User: One loop aspartate stands out on this bacterial integron gene cassette protein, pairing with two arginines of the starting nanobody. Both chains are numbered sequentially, without an antibody scheme.

Target: MRVILRNPHADDGRDFQYSLTVGREYEVLGLCIDSFRLLNDKDEPILYDTCCFEVSDAAEPEFWVSHDSEEGERYAHPAEWSRPGYFEDWHDGVPAVVACFWRDLERLYPWTAAERRTRRCT

Starting nanobody: QVQLVESGGGLVQAGGSLRLSCAASGRTSSIWTMAWFRQAPGKEREFVAAVLITGRTYYADSVKGRFTISRDNAKNTVFLQMNSLKPEDTAVYYCAASRRISGVRRPERYDYWGQGTQVTVSS

Predicted complex (target, then binder):
């Protein structure tokens, strides 16, 4: 699943231009309620409001594990990233979690991994 | 910015079928969810079905197995195939669209609404 940033201003007034680029395509790493988890331009797995994007590839990854509440709140990520506190631990810099995240990204999202290797080698 | 136009409503006998259509026009590039709601006289508007741009579907329990929602992303059109219709299905059916991918059962999550199409199921 891939999306293009069209409007960098969320409905709540947040501005995404510090970490994303307008017109750039991003691969969706997961869904959290009304947010996409994207690997931003700083290589951080951050949640961004879906209303800011246009779809470029609507196909959901087959390896996503989805959980829908009765309220219709949806969470969909790889099983490896679905435990409570996983991304909190990533942002806290827990070494095992950060290492596992990058290994899993290389395996599950090869398009993103290849694009970021090209950028890192320049 | 987005206009929704429903069609395909009408009068049908119980046990019959109808197919509703809703075409979206305007700035449709950020529409993630399309849905059907219905409202009977003197009742609150209730959720019927939703479909994400990804093809993922949601149904109210009262219509599961009888109704099928589908979507043509190229035409920005959503369909509701209604089979085994009951008098209790009699309502105005509204098409809705959202820039959201969650809370699909909640009418306040929908940014755009059609004017509705009447479905009447006679006994």
């Amino acid at each position: 699943m891939r999306v293009i940033l069209r409007n960098p201003h969320a409905d709540d007034g947040r501005d995404f231009q510090y970490s994303l680029t307008v017109g750039r395509e991003y691969e969706v790493l997961g869904l959290c309620i009304d947010s996409f988890r994207l690997l931003n331009d700083k290589d951080e797995p951050i949640l961004y409001d879906t209303c800011c994007f246009e779809v470029s590839d609507a196909a959901e990854p087959e390896f996503w594990v989805s959980h829908d509440s009765e309220e219709g709140e949806r969470y969909a990520h790889p099983a490896e990233w679905s435990r409570p506190g996983y991304f909190e631990d990533w942002h806290d810099g827990v070494p095992a979690v950060v290492a596992c995240f990058w290994r899993d990204l290389e395996r599950l999202y090869p398009w993103t991994a290849a694009e970021r290797r090209t950028r890192r080698c320049t | 910015q987005v206009q929704l136009v429903e069609s395909g409503g009408g009068l049908v006998q119980a046990g019959g079928s109808l197919r509703l259509s809703c075409a979206a026009s305007g700035r449709t590039s950020s529409i993630w969810t399309m849905a059907w709601f219905r409202q009977a006289p003197g009742k609150e508007r209730e959720f019927v079905a939703a479909v994400l741009i990804t093809g993922r579907t949601y149904y109210a329990d009262s219509v599961k197995g009888r109704f099928t929602i589908s979507r043509d992303n190229a035409k920005n059109t959503v369909f509701l195939q209604m089979n085994s219709l009951k008098p209790e299905d009699t309502a105005v059916y509204y098409c809705a669209a959202s820039r959201r991918i969650s809370g699909v059962r909640r009418p306040e999550r929908y940014d755009y609404w059609g004017q509705g199409t009447q479905v009447t199921v006679s006994s």

How do they meet?

Model: That aspartate is the target's D34, contacted by the binder's CDR3, including R100 and R109. CDR1 and CDR2 cover target M1, V55 and their neighbours. Every structure and outcome here is computed, with no measurements behind it. Each step is compared with the template, the best design so far.

User: Is S102K an improvement for binding?

Model: No, it is a predicted step backward. In CDR3, S102 rests against target I33 and hydrogen-bonds to D34 and the backbone of G72 and R74. Lysine is probably too long for this niche, and the variant has no reliable placement.

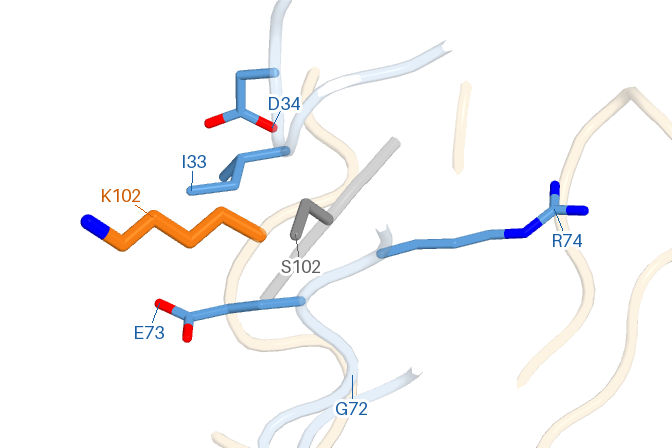
S102K near target I33, D34 and G72 to R74, with the old side chain gray, the new one orange and target residues blue. Here and below, any dashes link polar atoms that lie close in one sampled model; the text goes by what most predictions agree on, which may be fewer bonds.

User: R56K: keep or toss?

Model: Toss; predicted binding worsens. R56 in CDR2 forms a salt bridge with target D68 and lies against R74 despite their like charges. Lysine leaves the pose uncertain, which suggests that positive charge alone cannot replace arginine's flat guanidinium group.

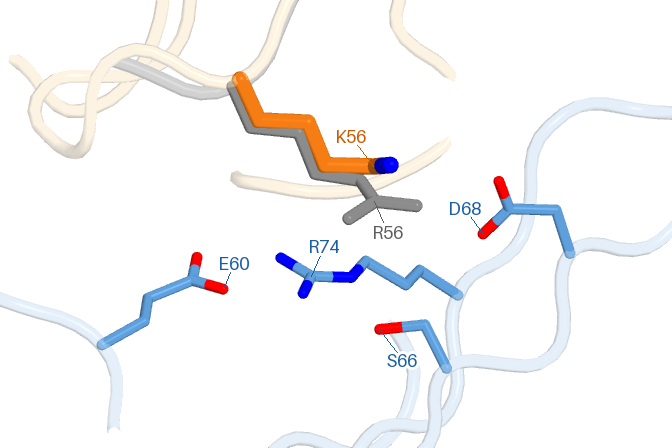
R56K beside target D68 and R74.

User: What does L52S do to complex formation?

Model: It is predicted to favour it, so this becomes the template. L52 in CDR2 only grazes target E60 and R74, and serine makes no lasting contact. Elsewhere, binder W32, Y58 and I101 gain packing on target L31, G72 and I33 respectively, while W32 loses V3 and its bond to T50, and binder T54 loses M1. The smaller residue may let the loops resettle.

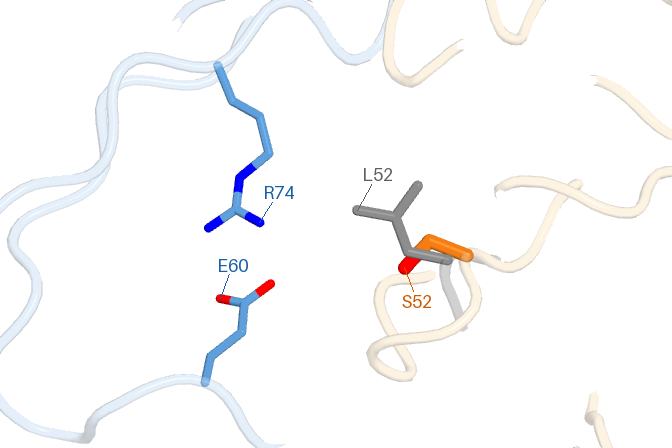
L52S near target E60 and R74.

User: Does the nanobody bind better with I53E and R105K?

Model: No, it is predicted to bind far worse, with no dependable pose. I53 in CDR2 packs against target V55, while R105 in CDR3 touches E70 and E71 and bonds to the E70 backbone. Glutamate plausibly suits a hydrophobic contact on an acidic target poorly, but neither substitution is tested alone.

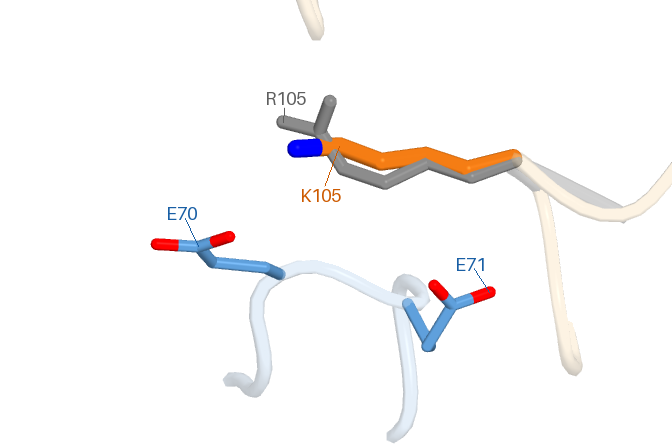
R105K near target E70 and E71, with the variant laid onto the earlier pose.

User: Before I order W32I with R105K, does the pair hurt binding?

Model: No, it is predicted to help, and both join the template. In CDR1, W32 covers target M1, L31, F36 and V55, whereas isoleucine touches T50 and V55. K105 retains only E71. Binder T54 regains M1, Y58 bonds to target D68 and R99 to T50, though I101 and S102 lose bonds to D34. Credit cannot be divided, but R105K is evidently tolerable here, which casts suspicion on I53E in the previous step.

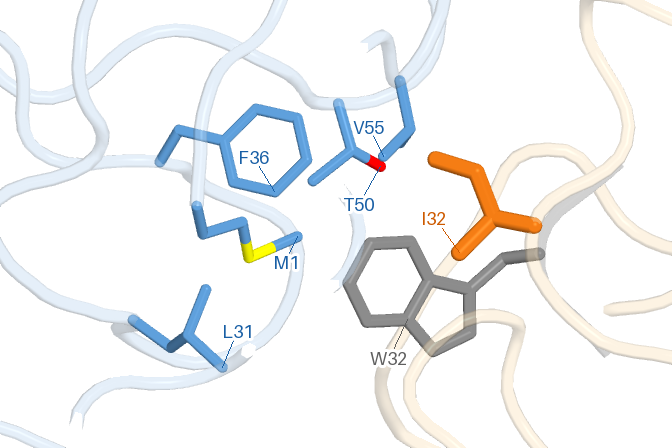
W32I among target M1, L31, F36, T50 and V55.

User: Does T54V with R56T improve on the template?

Model: No, predicted binding falls sharply and the pose becomes unreliable. T54 in CDR2 packs on target M1 and E60 and hydrogen-bonds to E60. Valine lacks its hydroxyl, and threonine at 56 cannot form the D68 salt bridge. Either loss could be responsible.

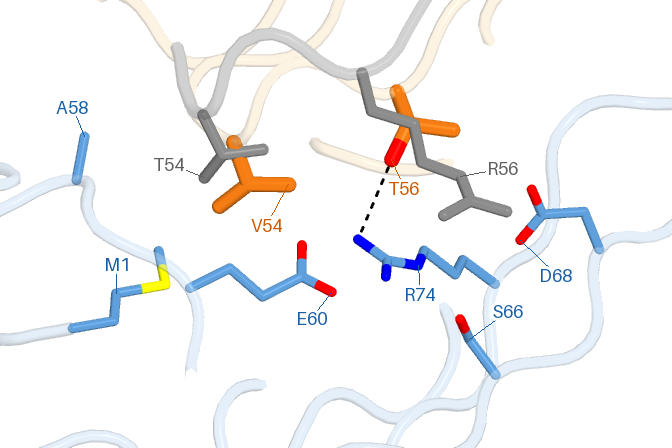
T54V and R56T near target M1, E60, D68 and R74.

User: Keep or toss S102G?

Model: Toss; modelled binding is much worse, with no trustworthy pose. The template's serine bonds to the backbone of target I33, G72 and R74. Glycine removes the hydroxyl and probably loosens the loop.

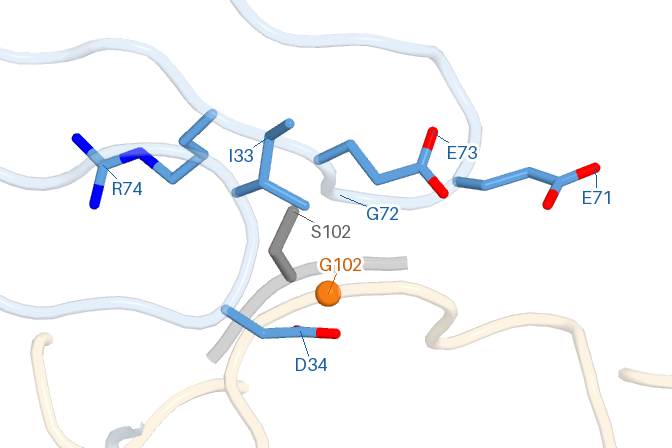
S102G near target I33, D34, G72 and R74.

User: What is the forecast for S102N?

Model: Complex formation is predicted to be strongly disfavoured. Asparagine can hydrogen-bond, yet the nanobody finds no convincing position. Its larger amide presumably fits poorly against the target backbone that serine reaches.

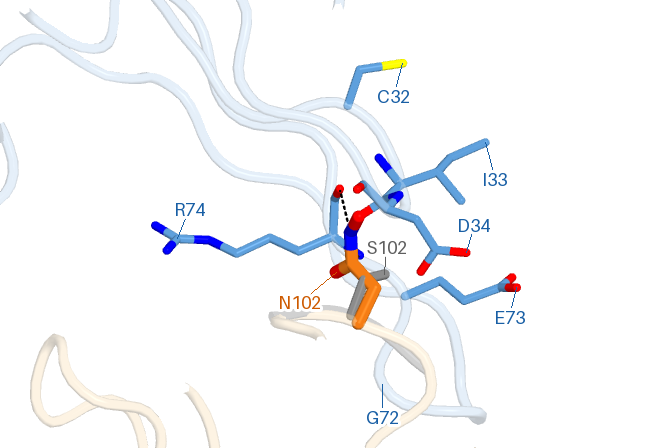
S102N among target C32 to D34 and G72 to R74.

User: Is binding better with T54L?

Model: No, far worse in the prediction, and the pose is doubtful. Leucine adds bulk beside target M1 and cannot hydrogen-bond to E60. As with valine, the missing hydroxyl is a likely cause.

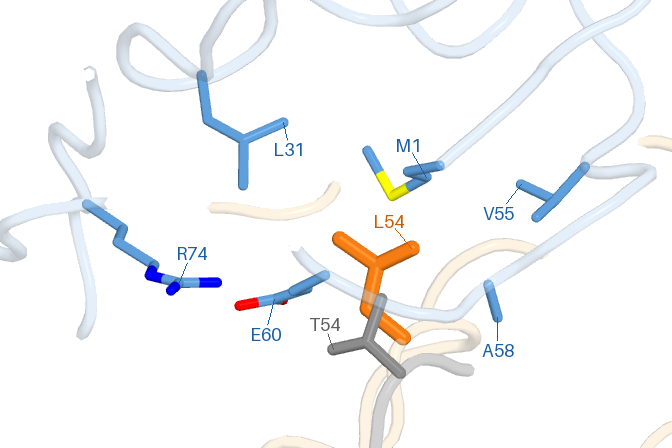
T54L near target M1, V55 and E60.

User: Would ordering R99Q with S102G cost me any binding?

Model: Yes, predicted binding suffers badly, and no clear pose emerges. R99 in CDR3 pairs with target D11, touches C51 and bonds to T50 through its backbone. Glutamine gives up the charge, but S102G is already very damaging alone, so the effect of R99Q stays unknown.

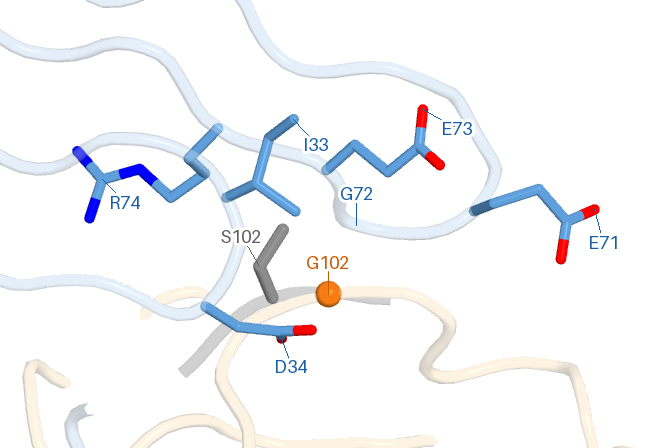
S102G beside target I33, D34 and E71 to R74.

User: Is I32L with G103E an improvement?

Model: No, it is a large predicted setback. Leucine keeps the contacts with target T50 and V55. In CDR3, E103 keeps glycine's backbone bond to target G72 but brings negative charge close to D34 and E73. Binder Y58 also loses its bond to D68, and K105 its contact with E71. Repulsion is the likeliest explanation, though it is not isolated.

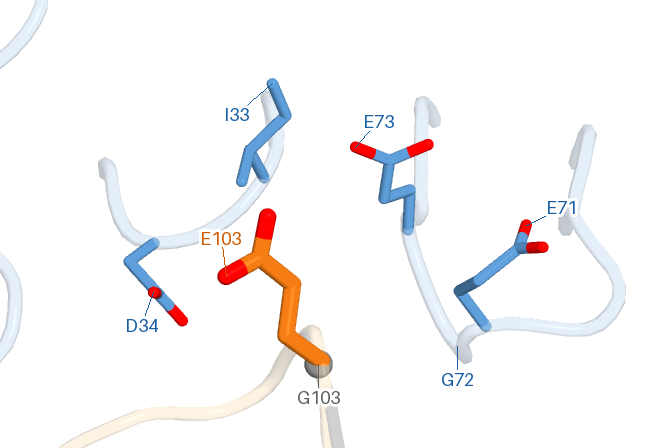
G103E near target D34, G72 and E73.

User: And S102P, keep or toss?

Model: Toss; computed binding drops steeply, without a credible pose. Proline has neither a hydroxyl nor a backbone NH to offer, and it constrains the loop where serine meets target I33, G72 and R74.

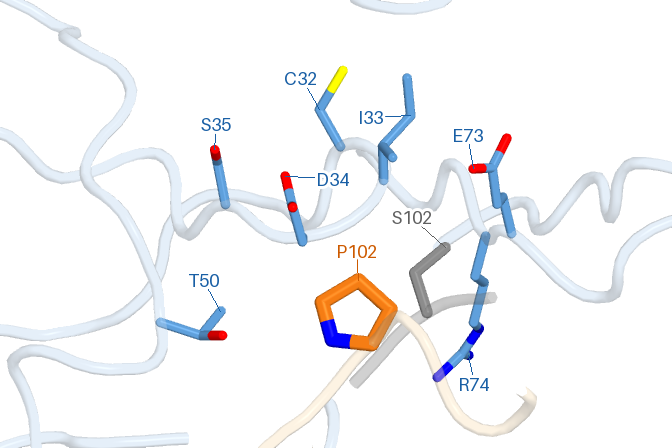
S102P near target I33, D34 and R74.

User: How does I32T with R56K affect complex formation?

Model: It is predicted to be heavily disfavoured, with the placement unresolved. Threonine makes the contact with target T50 and V55 more polar, and lysine replaces the arginine at D68. R56K is unfavourable alone on the starting design, so I32T cannot be judged separately.

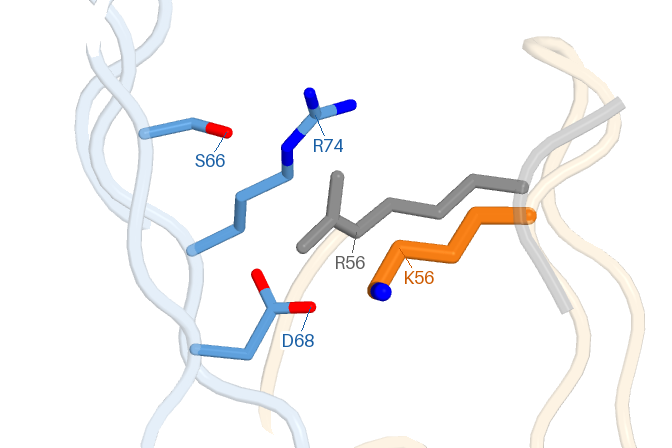
R56K near target S66, D68 and R74.

User: Do R100N and G103L give better binding?

Model: No, predicted binding is worse, and the nanobody sits differently. R100 forms salt bridges with target D11 and D34, whereas N100 packs on L47 and bonds to its backbone. L103 has no stable contact, so the G72 bond is gone. Losing the charge may unseat CDR3, but leucine could contribute too.

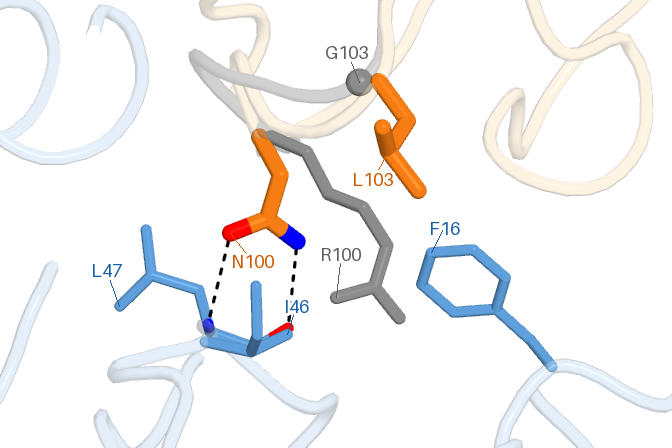
R100N and G103L with target F16, I46 and L47, the old binder laid onto the new pose.

User: If G103R goes on the order sheet, does binding suffer?

Model: No, it is predicted to improve, giving a new template. Arginine preserves the backbone bond to target G72 and adds packing on G72 and E73. Binder I101 recovers its backbone bond to D34 and R106 bonds to the E71 backbone, while R100 loses its D34 salt bridge and K105 leaves E71. Positive charge probably suits these acidic surroundings, although R103 forms no salt bridge itself.

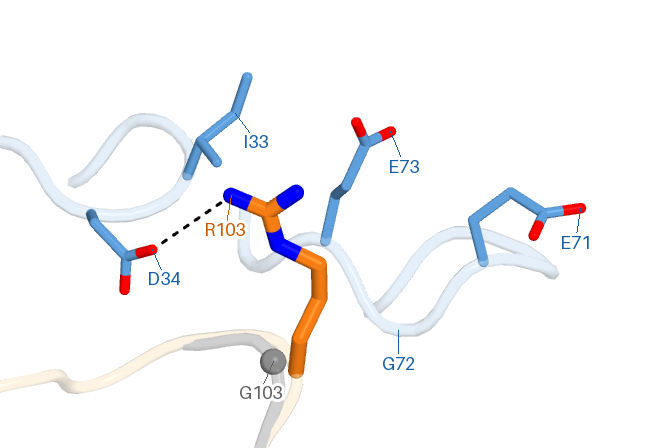
G103R near target D34, E71, G72 and E73.

User: Is R56Q an improvement on that template?

Model: No, it is predicted to be a step backward. Glutamine only brushes target D68 and R74, and the salt bridge disappears. Binder Y58 also loses D68, and S102 its bond to the R74 backbone, so arginine appears to support neighbouring contacts.

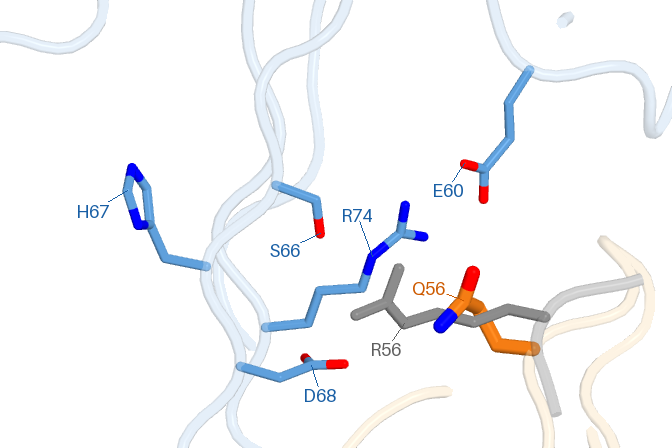
R56Q beside target D68 and R74.

User: Which design comes out best?

Model: The one carrying W32I, L52S, G103R and R105K. It has a confidently modelled interface and is predicted to bind far better than the start.

Final nanobody: QVQLVESGGGLVQAGGSLRLSCAASGRTSSIITMAWFRQAPGKEREFVAAVSITGRTYYADSVKGRFTISRDNAKNTVFLQMNSLKPEDTAVYYCAASRRISRVKRPERYDYWGQGTQVTVSS

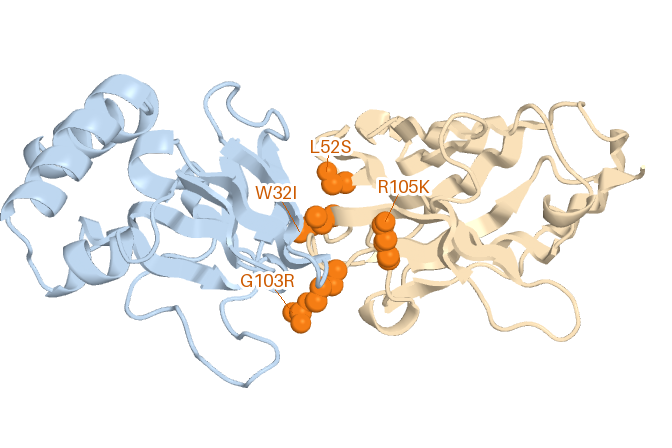
The final complex, with the target pale blue, the binder pale orange and side chains that differ from the start as orange spheres.

User: What does this target want from a binder?

Model: The predictions most clearly favour three binder residues: serine at 102 against the target backbone at I33, G72 and R74, threonine at 54 for E60, and arginine at 56 for D68. Arginine also suits 103, and those at 99, 100, 106 and 109 pair with target D11, E71 and D34, though none of these four is tested alone. The best design has isoleucines at 32 and 53, packing on target T50 and V55, and a small residue at 52.

The predictions argue against replacing S102, putting hydrophobic residues at 54, or exchanging R56, even for lysine. Glutamate at 53 or 103 also looks unwise on this acidic surface, although that evidence comes only from paired substitutions.